# Nanobody substitutions against a bacterial DUF1330 domain-containing protein

This site on a bacterial DUF1330 domain-containing protein posed a mixed chemical problem. Its helices and strands placed hydrophobic side chains among charged and polar groups, so a binder had to cover greasy surface without leaving buried polar atoms unpaired.

Target sequence: MTAYMITYLDVTDQEAFDAYRKAAIPSLEPYRVSSLVVDGRFEVLEGMVRPKSIVILEFESMEHAKQWYESSEYAPAIPMRQQAAESSVILVEGVSDTA

Starting nanobody: EVQLVESGGGLVQPGGSLRLSCAASGRIDSRFATAWFRQAPGQEREFVAGITRGGDKTLYADSVRGRFTNSRDNSKNTLYLQMNSLRAEDTAVYYCAADLLLFESGLYESDLWNYWGQGTLVTVSS

All structures and binding outcomes here were predictions, with no experiments behind them. Numbering runs sequentially along each chain, not by an antibody scheme.

## D99S/L101W/L102F

In the nanobody's CDR3, L101 rested against target R21 and I25, D99 grazed the same pair, and L102 brushed target R21 and V38. Predicted binding was greatly reduced by replacing all three, and no reliable pose emerged. Two larger rings may have crowded the loop, although losing the aspartate could also have mattered.

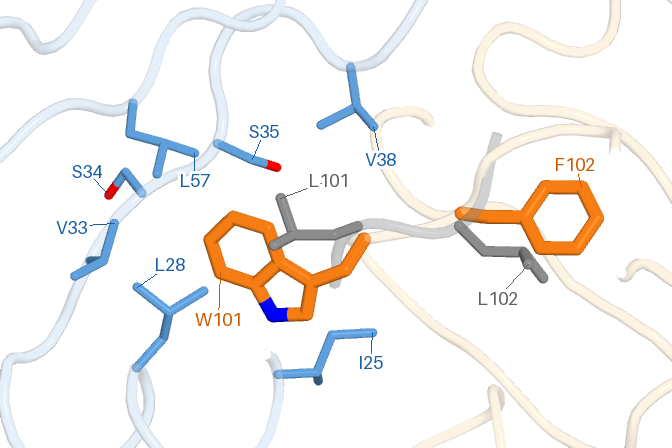
L101W/L102F near target I25, L28 and V38, with old side chains gray, new ones orange and target residues blue. Dashes in these pictures mark polar contacts in a single prediction; the text goes by what most predictions agree on, which may be fewer bonds.

## L102Y

This variant changed only L102, at the fringe of target R21 and V38. It was predicted to bind more weakly than the start and could not be placed confidently. The position perhaps lacked room for a rigid ring.

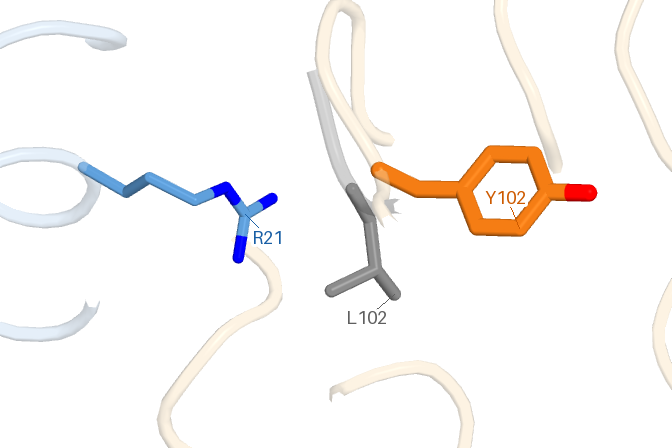
L102Y beside target R21.

## D99P

Proline replaced D99, which lay just within reach of target R21 and I25. Predicted binding was far weaker, with no dependable pose. Proline removes both the charge and a backbone NH, either of which might have supported CDR3.

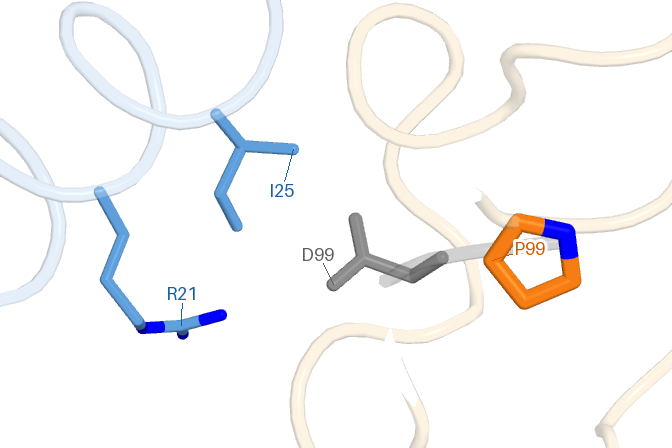
D99P with target R21 and I25.

## F32Y/L112G/N114D

F32 in CDR1 had no steady partner, while in CDR3, L112 touched target D18 and N114 met target K22 and I25. By the model, the variant was much less likely to bind. Its placement was too uncertain to explain the loss, and the start remained the best design so far.

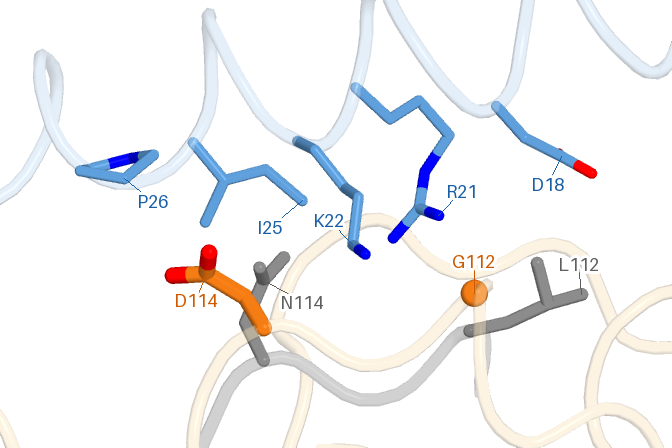
L112G/N114D near target D18, K22 and I25.

## L101V/F103I/D111Q

F103 in CDR3 nestled among target F17, V38, D39, S53 and V55. L101 leaned on target R21 and I25, and D111 skimmed target K22. Predicted binding fell sharply, leaving no trustworthy pose. Smaller, beta-branched side chains may have filled the site poorly, but no substitution was isolated.

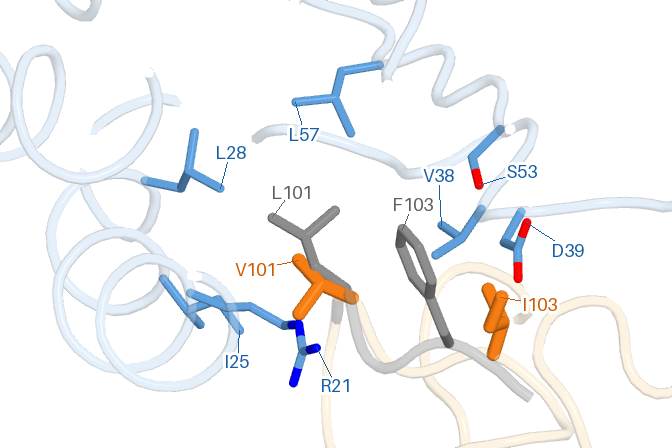
L101V/F103I laid onto the earlier design's pose, near target R21, I25, V38 and S53.

## R31H

R31 in CDR1 contacted target S34 and L36, made a backbone hydrogen bond to S35 and formed a salt bridge with E58. Histidine improved predicted binding and was carried forward. H31 kept the backbone bond and lay against target S34 and S35, without the salt bridge. A compact ring possibly suited these small serines better than a long, flexible arginine.

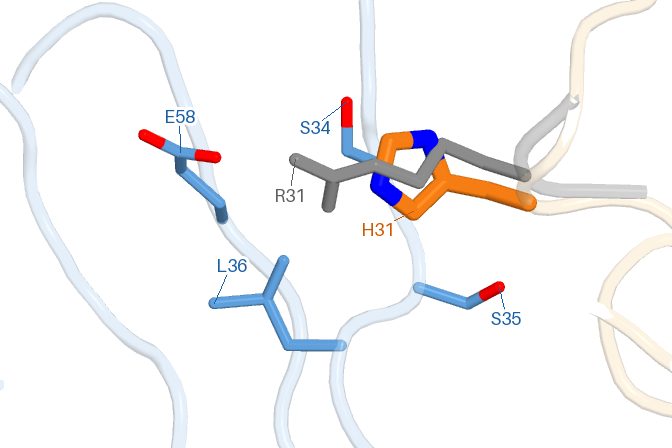
R31H with target S34, S35, L36 and E58.

## L112Q

In the R31H design, L112 touched target D18 and made a backbone hydrogen bond to R21. Predicted binding was essentially unchanged with glutamine, so leucine stayed. Q112 kept those contacts and added hydrogen bonds to both residues, which may only have repaid the cost of shedding water.

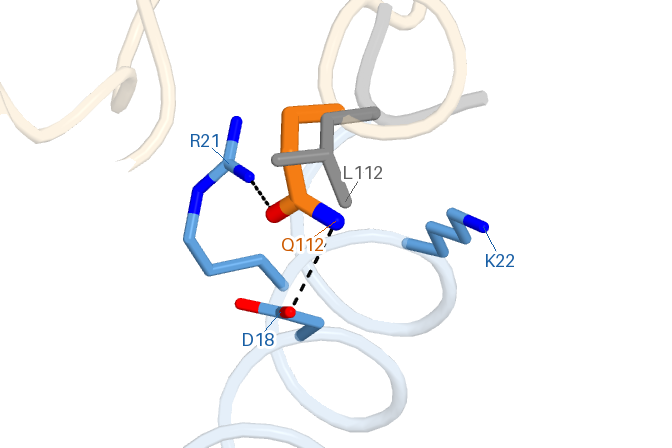
L112Q beside target D18, R21 and K22.

## N114Y

N114 now rested against target I25. With tyrosine there, predicted binding was much stronger, making this the best design so far. Y114 spread across target K22, I25 and P26, and the broad ring probably covered this helix's nonpolar surface better than a small amide could. The gain came even though binder H31 and W113 lost backbone hydrogen bonds to the target.

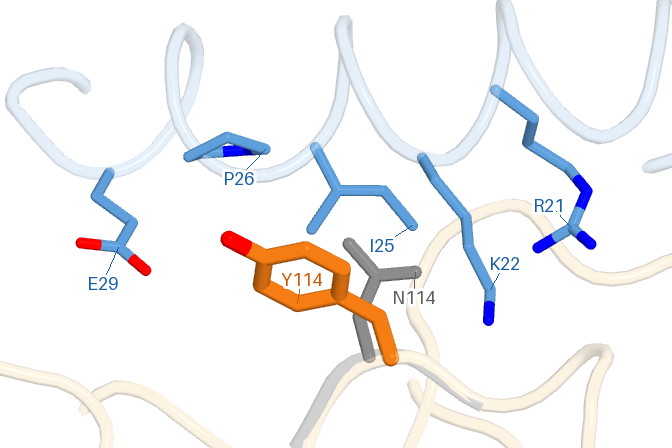
N114Y near target K22, I25 and P26.

## D29L/R53V/L100P

D29 in CDR1 grazed target S34, R53 in CDR2 met target V38, and L100 in CDR3 lay against target S35, bonding to it through the backbone. The variant was predicted to bind more tightly, and all three substitutions were kept.

P100 preserved that hydrogen bond and reached target I25 and L28. V53 covered target S35 and V38, while L29 had no stable contact. Better hydrophobic coverage and a stiffer loop were plausible reasons, but the credit could not be divided.

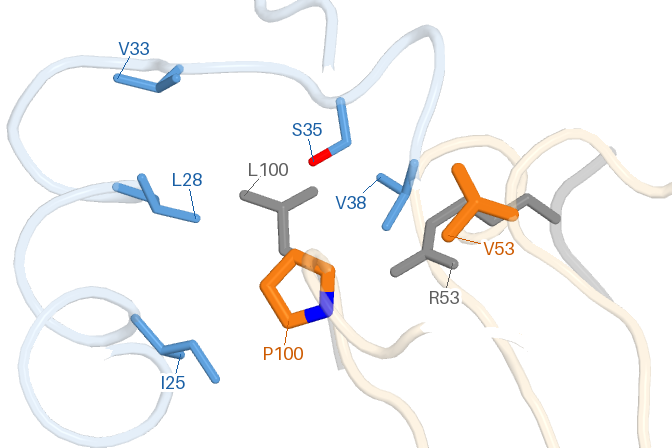
R53V/L100P with target I25, L28, S35 and V38.

## R27L/F103S/Y115S

R27 in CDR1 touched target E29 and hydrogen-bonded to the backbone of V33. F103 sat by target F17, V38 and V55, and Y115 in CDR3 met target I25. Predicted binding was reduced. L27 and S115 made no lasting contacts, and S103 retained only target D39, suggesting that lost hydrophobic packing was the cost.

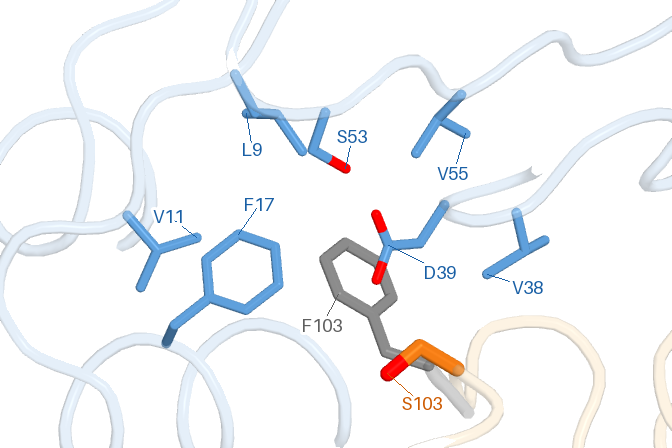
F103S among target F17, V38, D39 and V55.

## Y108G

Y108 lay in CDR3 without a consistent target partner. Removing its side chain left predicted binding about the same, and the change was not kept. Glycine made no steady contact either, so the ring seemed dispensable for the interface.

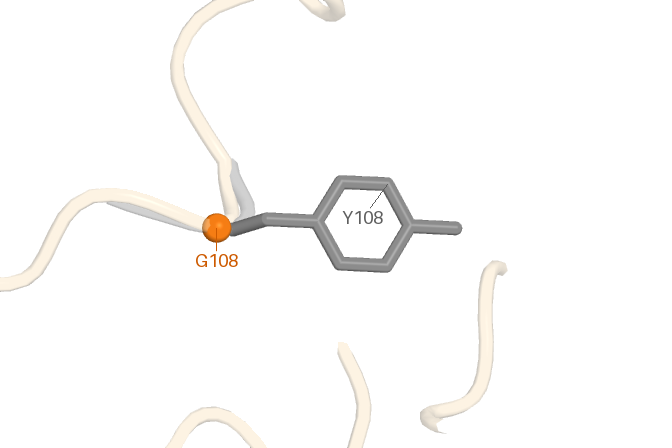
Y108G, with no target residue close enough to draw.

## I28T/V53I/Y114H

I28 in CDR1 had no regular contact, V53 touched target S35 and V38, and Y114 covered target I25 and P26. The variant was predicted to bind about as well and was not adopted. T28 stayed unengaged, I53 kept target V38, and H114 held both helix contacts, suggesting that another ring could serve there.

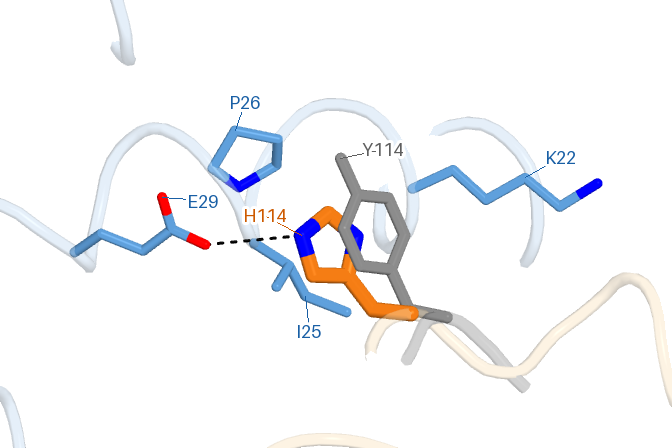
Y114H near target I25 and P26.

## R27Y

Tyrosine replaced R27, the partner of target E29 and the V33 backbone. Predicted binding hardly moved, and arginine stayed. Y27 had no persistent contact, so the arginine's interactions probably contributed little overall.

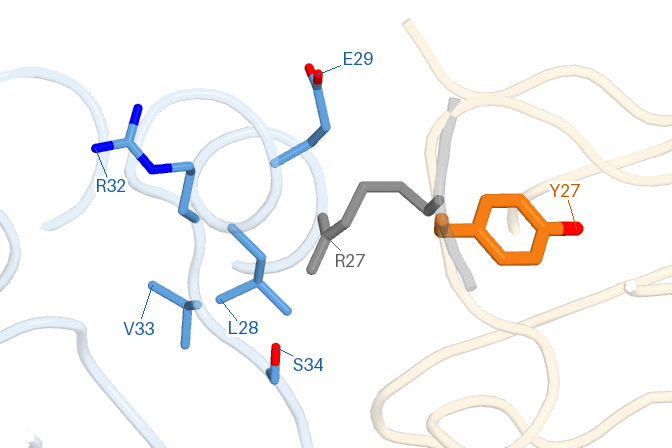
R27Y with target E29, R32 and V33.

## K57S

K57 in CDR2 did not steadily engage the target. With serine, predicted binding was effectively unchanged, and lysine was retained. S57 found no partner either, as expected outside the interface.

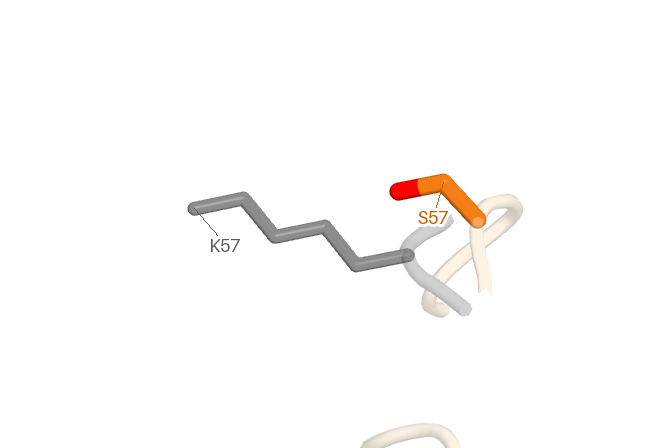
K57S, with no target residue near enough to show.

## R27Y/L102F/L112F

R27 contacted target E29 and V33, L102 brushed target R21 and V38, and L112 engaged target D18 and R21. Three aromatic replacements made predicted binding far weaker. Y27 disengaged, F102 only skimmed target R21, V38 and D39, and F112 kept the leucine's contacts. These contacts did not explain the drop. Since R27Y alone was neutral and L102Y was harmful, L102F was a reasonable suspect, though L112F could not be cleared.

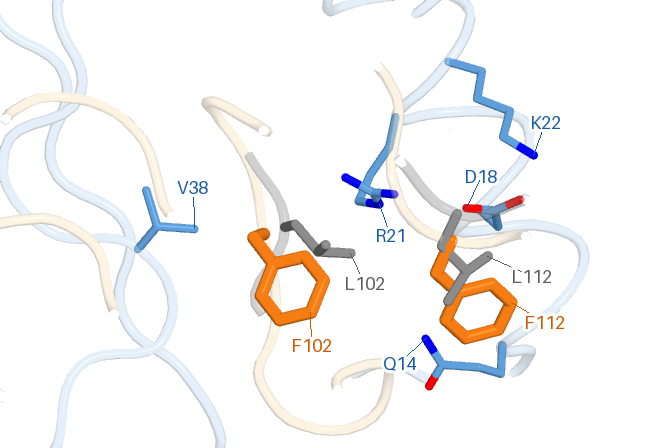
L102F/L112F near target D18, R21 and V38.

## R27H

This substitution put histidine where R27 had reached target E29 and V33. By the model, the variant was about as likely to bind, and it was not carried forward. H27 only grazed target V33 and S34, again suggesting a tolerant position.

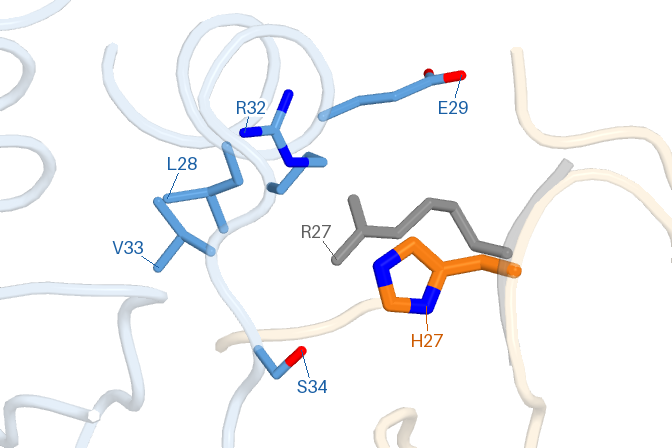
R27H beside target E29, V33 and S34.

## T58I

T58 in CDR2 lacked a stable target contact. Isoleucine made no appreciable difference to predicted binding, so threonine remained. I58 was similarly unengaged, presumably leaving its extra hydrophobic surface unused.

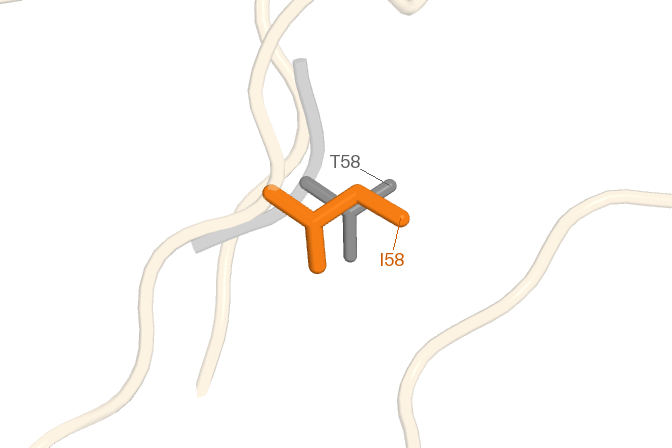
T58I, with no target residue within drawing range.

## D99N/L102F/Y115V

In the best design so far, D99 formed a salt bridge with target R21, L102 lightly touched target R21 and V38, and Y115 rested on target I25. Predicted binding was greatly reduced in the variant, which had no credible pose. The lost charge, the added ring or the smaller residue at 115 could each have contributed.

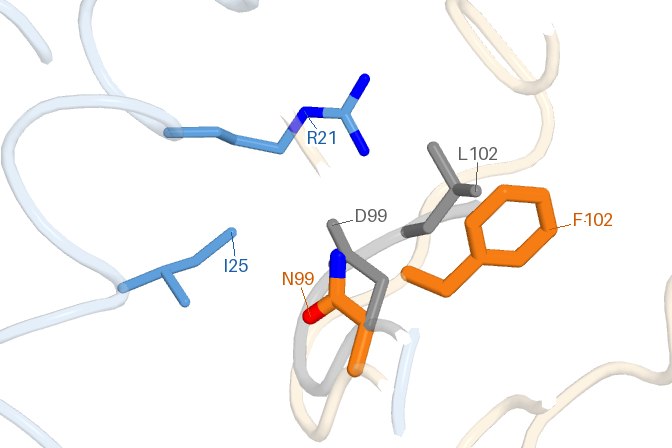
D99N/L102F with target R21 and I25.

## L101F

L101 fitted against target R21, I25 and L28. The phenylalanine variant was predicted to bind more weakly. F101 kept target R21 and L28 and reached A24 and L57, but lost I25. The ring may have reached farther at the expense of a snug fit.

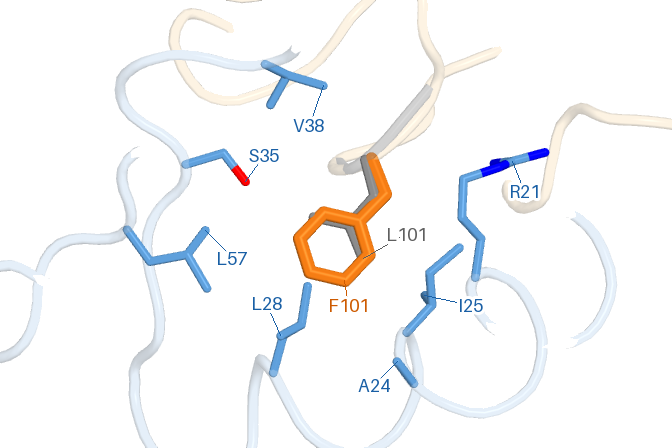
L101F among target R21, A24, I25, L28 and L57.

## The final design: D29L/R31H/R53V/L100P/N114Y

The best design overall had a confidently modelled interface and much stronger predicted binding than the start.

Final sequence: EVQLVESGGGLVQPGGSLRLSCAASGRILSHFATAWFRQAPGQEREFVAGITVGGDKTLYADSVRGRFTNSRDNSKNTLYLQMNSLRAEDTAVYYCAADPLLFESGLYESDLWYYWGQGTLVTVSS

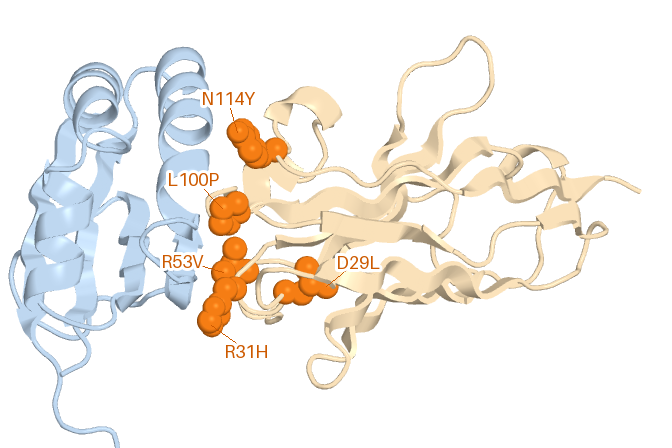
The final complex, with the target pale blue, the binder pale orange and side chains that differ from the start as orange spheres.

## What this target wanted from a binder

The predictions favored a closely fitted, largely hydrophobic CDR3. P100 and L101 covered target I25 and L28, F103 sat among target F17, V38 and V55, and Y115 added contact with target I25. The clearest single gain came from tyrosine at 114, over target I25 and P26. Along the strand, the predictions favored compact H31 near target S34 and accommodated valine or isoleucine at binder position 53. Polar anchors included binder D99 with target R21 and the backbone bond from P100 to target S35.

The changes to avoid, by the model, were aromatic rings at 101 or 102, replacement of D99, and smaller residues at 103 or 115, although much of that evidence came from combined substitutions. The single changes at binder positions 27, 57, 58 and 108 offered no predicted gain, and neither did extra hydrogen bonds at 112.